# Side-chain edits in a minibinder against a RiboL-PSP-HEPN domain protein

The surface that the binder covers is mostly helical, with a few adjoining loop residues, and it mixes nonpolar and charged side chains. It belongs to a RiboL-PSP-HEPN domain-containing protein from Hyphomicrobiales, of which the sequence below may be a single domain.

Target sequence: MSFEIEQRFGELEKLVQSASAKDLDEKTASYLCKLGSVLICGNLERCVEHLVLEKVGNSSHPRVANFLKGYFKSGRNYDCENIQQLMFRFDTEWGRNFEAFVTGNERVKVEVASCYAVRNSVAHGGGQSLGPTRLKQFYDATFTLVAELEKMLR

The binder is a helical miniprotein of 67 residues.

Starting design: DDDDEARRRRIVRIFPSVLLQLIEEAEENDGDDREEEKEFIREIGEDYIKDADPAQAAMVYEVLAQL

A model of the two together, with the target as the first chain:
Amino acid sequence: MSFEIEQRFGELEKLVQSASAKDLDEKTASYLCKLGSVLICGNLERCVEHLVLEKVGNSSHPRVANFLKGYFKSGRNYDCENIQQLMFRFDTEWGRNFEAFVTGNERVKVEVASCYAVRNSVAHGGGQSLGPTRLKQFYDATFTLVAELEKMLR
Amino acid sequence: DDDDEARRRRIVRIFPSVLLQLIEEAEENDGDDREEEKEFIREIGEDYIKDADPAQAAMVYEVLAQL
């Protein structure tokens, strides 16, 4: 995994660990988990953007790179379904490889979708109860997804 | 006892420190949702303050002022 992606997940891991800190009151842990779900989604989006721009930007016209940066600023959910569609737009083989990964890793797809559901609920003032164990599951699923995507796009 | 007090001081600072990290990441976000993200951070911090002890509330207020 690249240094930039390792650094991003390393920082995020600190938050996940802080939510489980000994003697932390339940209220503070709950707030940390809500914030963590938002950060996990943002991290996933930044990592996907980084990987695509690294792959495409090294071998494409600057105008294509500028178009892609605009695409990534649109605020899309980067669940497995949308990432798969993006891969197919670039290359049928990329799309098929990512589709095969998702088919073999349905839990990753479900966990990432759940993370976005929590993030969207929190953004609308919703109060889904979220504990450190669930936050760790979101972290692990996005780590697996980004690691596979990086390997696929090498 | 010094170890226990150091641990308590670290625990008290966990939430303010995470909130500060979020603010720094939001300032680097140049996407369409940047202002929505900042408002979310403000709402969470202000809600936290309502039941926080004065020392924690003061730390969170200082962090939110950077928004």

All structures and outcomes here are computed from a structural model, so they are plausible predictions that no measurement has verified. Each step edits the parent sequence, meaning the best design so far, and is judged against it. Residues belong to the binder unless assigned to the target.

## Step 1: Q21→M + D32→Q

Q21 in helix 1 and D32 in helix 2 have no assignable partners, because the starting design cannot be placed reliably on the target. The variant ranks worse. Its placement is also uncertain, so contacts offer no explanation.

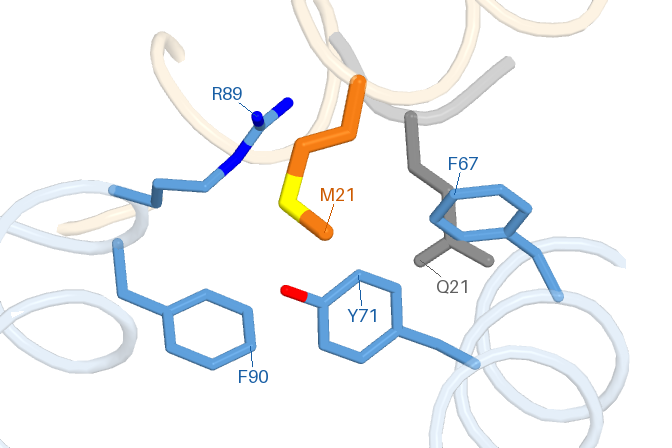
Q21→M near target F67, Y71, R89 and F90, with the parent overlaid on the variant's pose; old side chains are gray, new ones orange and target residues blue. In every panel, a dashed line is a polar contact in that particular model; the text goes by what most predictions agree on, which may be fewer bonds.

## Step 2: F40→L + D51→V

An aromatic and an acidic residue in helix 2, neither with known contacts, become aliphatic. The calculation disfavors the pair, and no dependable binding mode emerges.

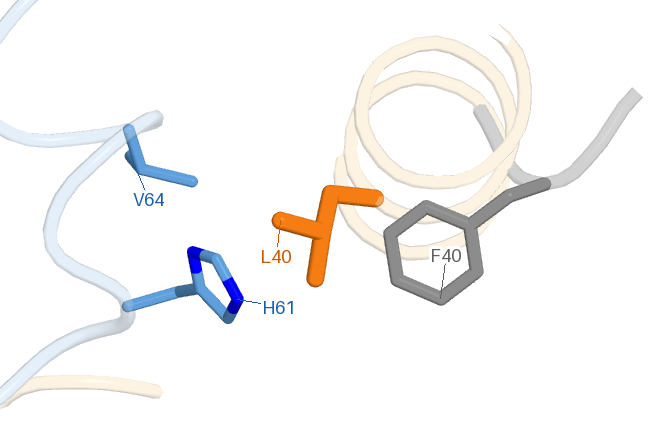
F40→L near target H61 and V64, with the parent overlaid on the variant's pose.

## Step 3: F15→H + E25→L

In helix 1, still without defined partners, a nonpolar ring becomes polar and an acid becomes hydrophobic. This design underperforms in silico. Its docking is too uncertain to suggest why.

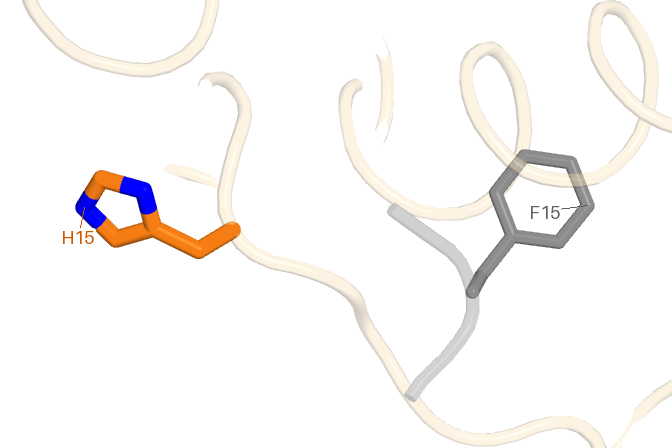
F15→H, with the parent overlaid on the variant's pose and no target residue near enough to draw.

## Step 4: E36→R + Y48→R

Arginines replace two helix 2 residues whose contacts are likewise undefined. The result ranks worse, again without a settled position, and the starting design remains the parent sequence.

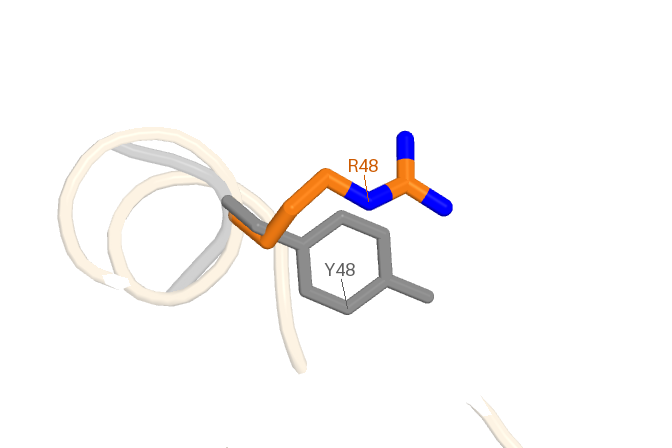
Y48→R, with the parent overlaid on the variant's pose and no target residue within drawing range.

## Step 5: L22→V + E28→N + E36→D + F40→L

Four side chains without established partners are shortened, two each in helices 1 and 2. The combination ranks far better and becomes the parent sequence.

The binder now has a defined position. V22 rests on target L35 and L39, and L40 on target V122, while N28 lies against target R46 and D36 hydrogen-bonds to target H124. Smaller side chains may let the helices settle onto the aliphatic surface. No single edit can be credited, and F40→L also belonged to the losing pair in step 2.

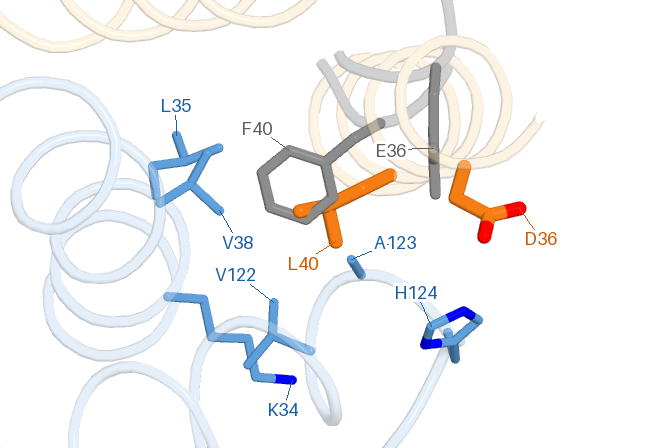
F40→L + E36→D with target K34, L35, V38, V122, A123 and H124.

## Step 6: D30→E + D36→V

Loop residue D30 grazes target K73, and D36 holds the hydrogen bond to target H124. Editing both leaves the ranking about level, so the parent sequence stays. E30 lies more fully against target K73, and V36 meets target A123. The hydrogen bond seems either dispensable or offset by the new packing.

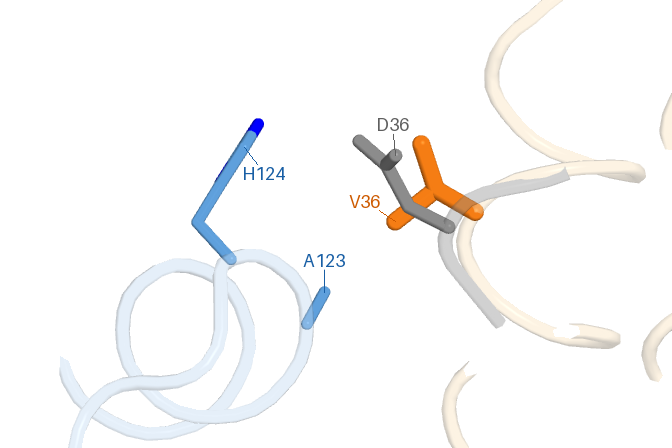
D36→V with target A123 and H124.

## Step 7: N29→E + E37→K

N29 in the loop brushes target E45 and K73, while E37 in helix 2 forms a salt bridge with target R119. The calculation shows no clear preference, and the edits are not kept. E29 now sits near target E45, and K37 touches target V38 close to target R119. Both pairings bring like charges together, so the contacts do not explain the neutral result.

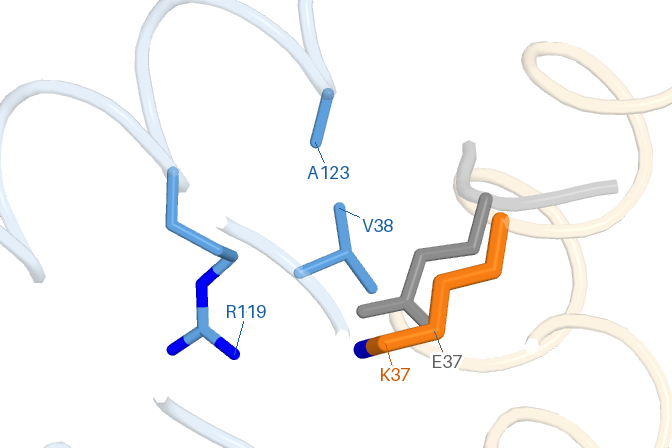
E37→K with target V38, R119 and A123.

## Step 8: L19→S + E37→K

The same reversal of the charge facing target R119 accompanies an edit to L19, which lies on target L35 from helix 1. This pair is predicted to destabilize the complex greatly.

S19 has no lasting contact, and K37 only skims target E45. The binder shifts, bringing R7 onto target D25 but parting V18 from target L35 and D47 from target K27. Since E37→K was tolerated in step 7, losing the leucine's hydrophobic packing is the likelier cause.

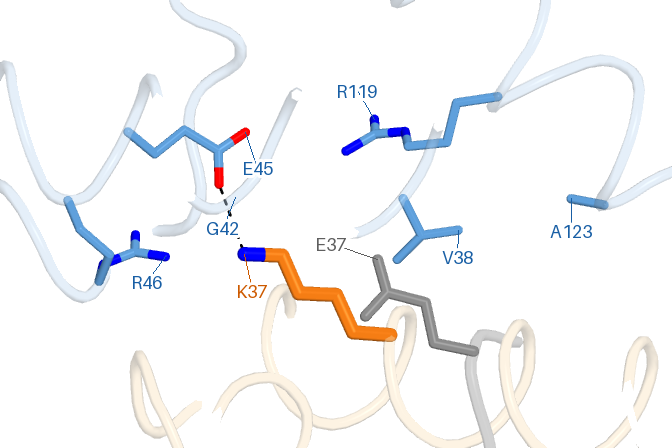
E37→K with target V38, G42, E45, R46, R119 and A123.

## Step 9: V22→Y + Y48→H

V22 sits against target L35 and L39, and Y48 against target T28. Their replacement is strongly disfavored by the calculation, and the binder can no longer be placed reliably. A tyrosine may be too bulky at position 22, though the histidine could also contribute.

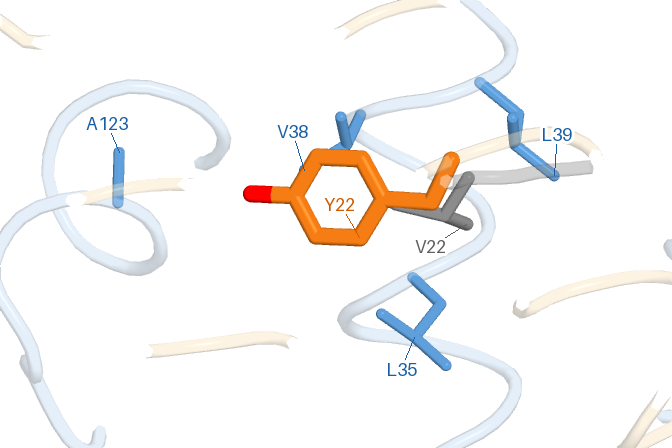
V22→Y with target L35, V38, L39 and A123.

## Step 10: V18→A + Q21→M

In helix 1, V18 contacts target L15, L32 and L35, and Q21 contacts target L39. The variant outperforms the parent sequence in silico and replaces it.

A18 keeps only target L15, while M21 spans target L15 and L39. The binder moves, so that I11 reaches target D23 and D32 makes a backbone hydrogen bond with target K73. E25 leaves target G42 and the like-charged target E45, although D30 approaches target E49. Methionine plausibly suits these leucines better than a polar amide does. Its failure to rescue step 1 suggests that any benefit depends on the surrounding sequence.

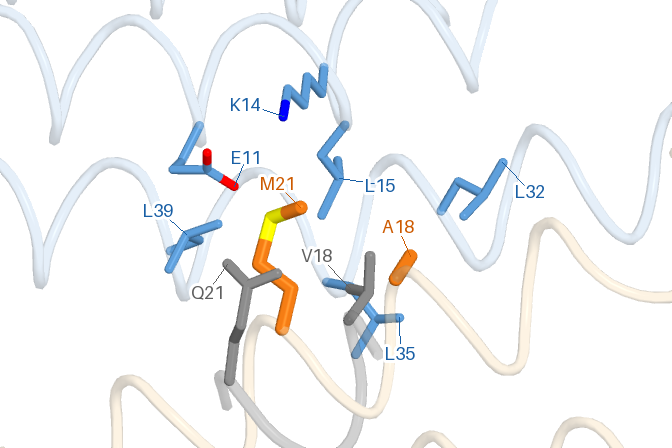
V18→A + Q21→M with target E11, K14, L15, L32, L35 and L39.

## Step 11: I14→F + E43→S

I14 in helix 1 rests on target L32, and E43 in helix 2 just reaches target A123. The edited design ranks worse. F14 lies against target K14, L15 and S18, and S43 has no persistent partner. F15 loses target L35 and A18 loses target L15, suggesting that the larger ring disturbs its neighbors' packing.

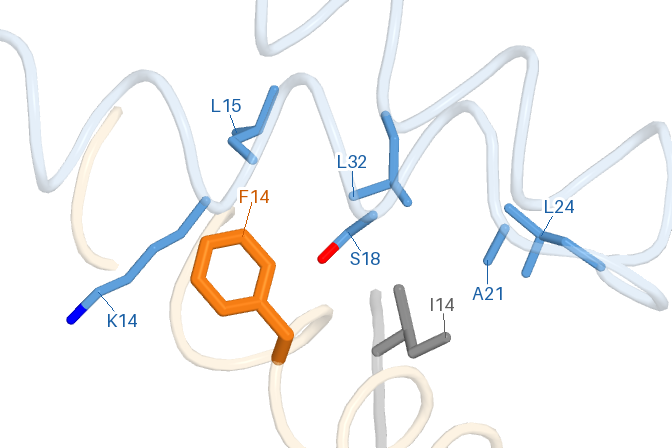
I14→F with target K14, L15, S18, A21, L24 and L32.

## Step 12: I41→V + Y48→R

In helix 2, I41 makes no regular contact, whereas Y48 lies against target K27, T28 and Y31 and hydrogen-bonds to the first two. These edits are predicted to stabilize the complex, and both are carried forward.

V41 stays off the target, and R48 keeps the packing and hydrogen bond with target T28. As the binder resettles, I11 moves from target D23 to L24, and I14 from target L32 to L15 and S18. The gain may come from this reseating of helix 1, but neither edit is tested alone, and Y48→R was part of a losing pair in step 4.

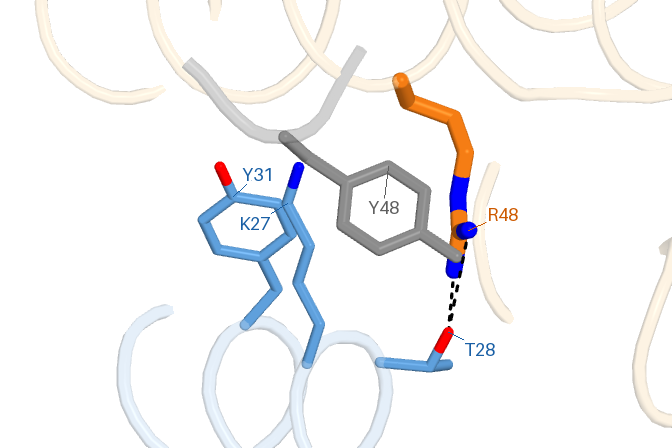
Y48→R with target K27, T28 and Y31.

## Step 13: S17→K + A55→D

Neither S17 in helix 1 nor A55 in helix 3 consistently touches the target. The variant ranks about the same and is set aside. K17 forms a salt bridge with target E11 but also approaches target K14, so attraction and repulsion may cancel. D55 finds no partner.

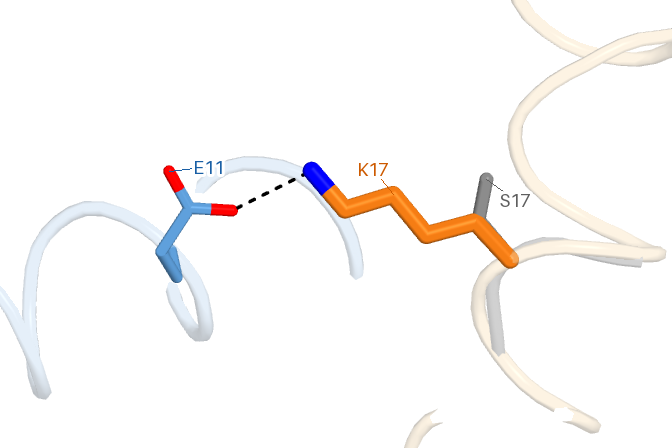
S17→K with target E11.

## Step 14: N29→Y + E46→R

N29 lightly touches target E45, R46 and K73, and E46 in helix 2 has no stable contact. The pair underperforms by a wide margin in silico. No reliable docking remains, so crowding in the loop cannot be separated from the charge reversal.

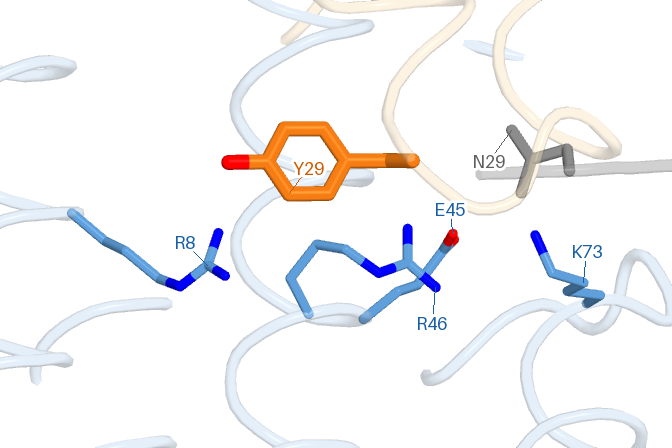
N29→Y near target R8, E45, R46 and K73, with the variant overlaid on the parent's pose.

## Step 15: N29→Y + R48→E

The same loop edit accompanies a charge reversal at R48, the partner of target T28. This design ranks far worse and also lacks a credible placement. The shared tyrosine is a suspect, though E48 additionally puts an acid beside the binder's own D47 and D51.

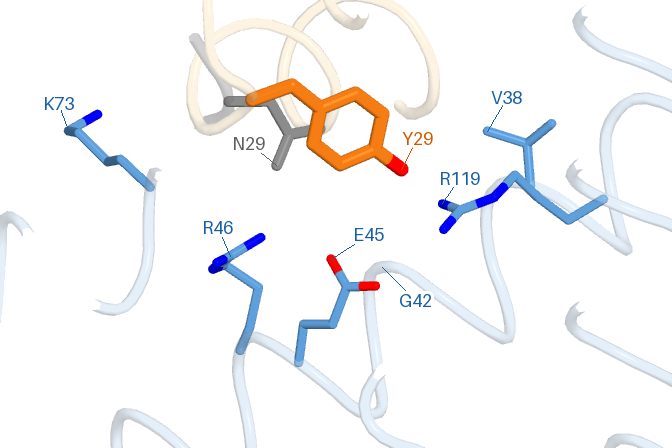
N29→Y near target V38, G42, E45, R46, K73 and R119, with the variant overlaid on the parent's pose.

## Step 16: I14→L + I44→T

I14 contacts target L15 and S18, while I44 in helix 2 covers target Y31 and L35. The calculation heavily disfavors the variant, whose position becomes uncertain. A polar threonine on this hydrophobic patch is a plausible cause, although the altered branching at position 14 may matter too.

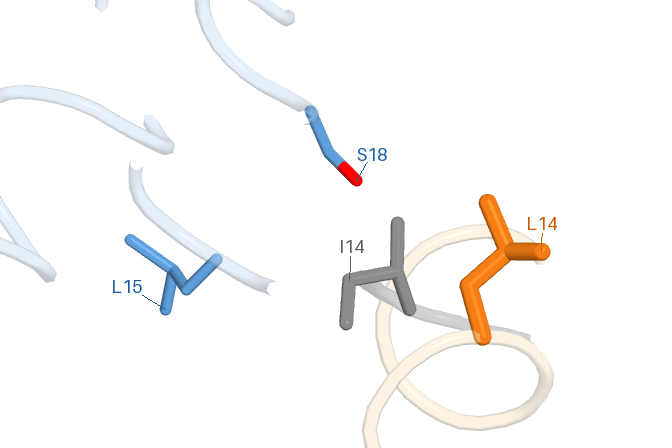
I14→L with target L15 and S18.

## Step 17: E37→M + L40→T

E37 lies on target V38 and pairs with target R119, and L40 rests on target V122. Replacing them is predicted to destabilize the complex. M37 loses the salt bridge and scarcely reaches target V38, while T40 only grazes target V122 and A123. Step 7 tolerated losing that bridge, so weaker packing is the likelier explanation.

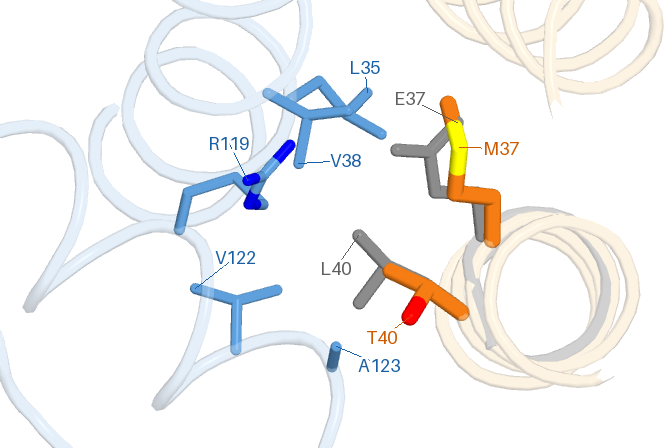
E37→M + L40→T with target L35, V38, R119, V122 and A123.

## What the predictions favor

The best design is that of step 12, which ranks far better than the start and has a confidently predicted interface. It carries V18→A + Q21→M + L22→V + E28→N + E36→D + F40→L + I41→V + Y48→R.

Final design: DDDDEARRRRIVRIFPSALLMVIEEAENNDGDDREDEKELVREIGEDRIKDADPAQAAMVYEVLAQL

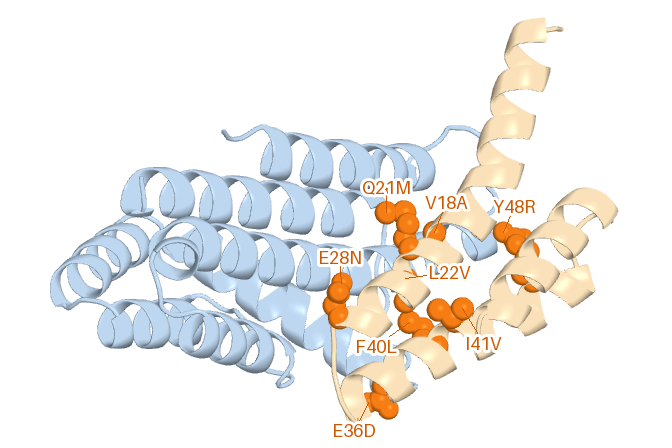
The final complex, with the target pale blue, the binder pale orange and side chains that differ from the start as orange spheres.

The predictions favor a hydrophobic face built from two helices. From helix 1, L19, M21 and a compact V22 cover target L35 and L39, F15 meets target T28, Y31 and L32, and I11 and I14 reach target L24 and L15, respectively. From helix 2, aliphatic L40 sits on target V122, and I44 on target Y31 and L35.

Polar side chains line the rim. E25 and E37 pair with target R46 and R119, D47 and D51 pair with target K27, and R48 hydrogen-bonds to target T28. The polar contacts at positions 36 and 37 appear more negotiable than the nonpolar core.

Because the edits always came in groups, the cautions are inferences. The calculation favors designs that avoid small polar residues at positions 19, 40 and 44, aromatic rings at 14, 22 and 29, and histidine or glutamate at 48.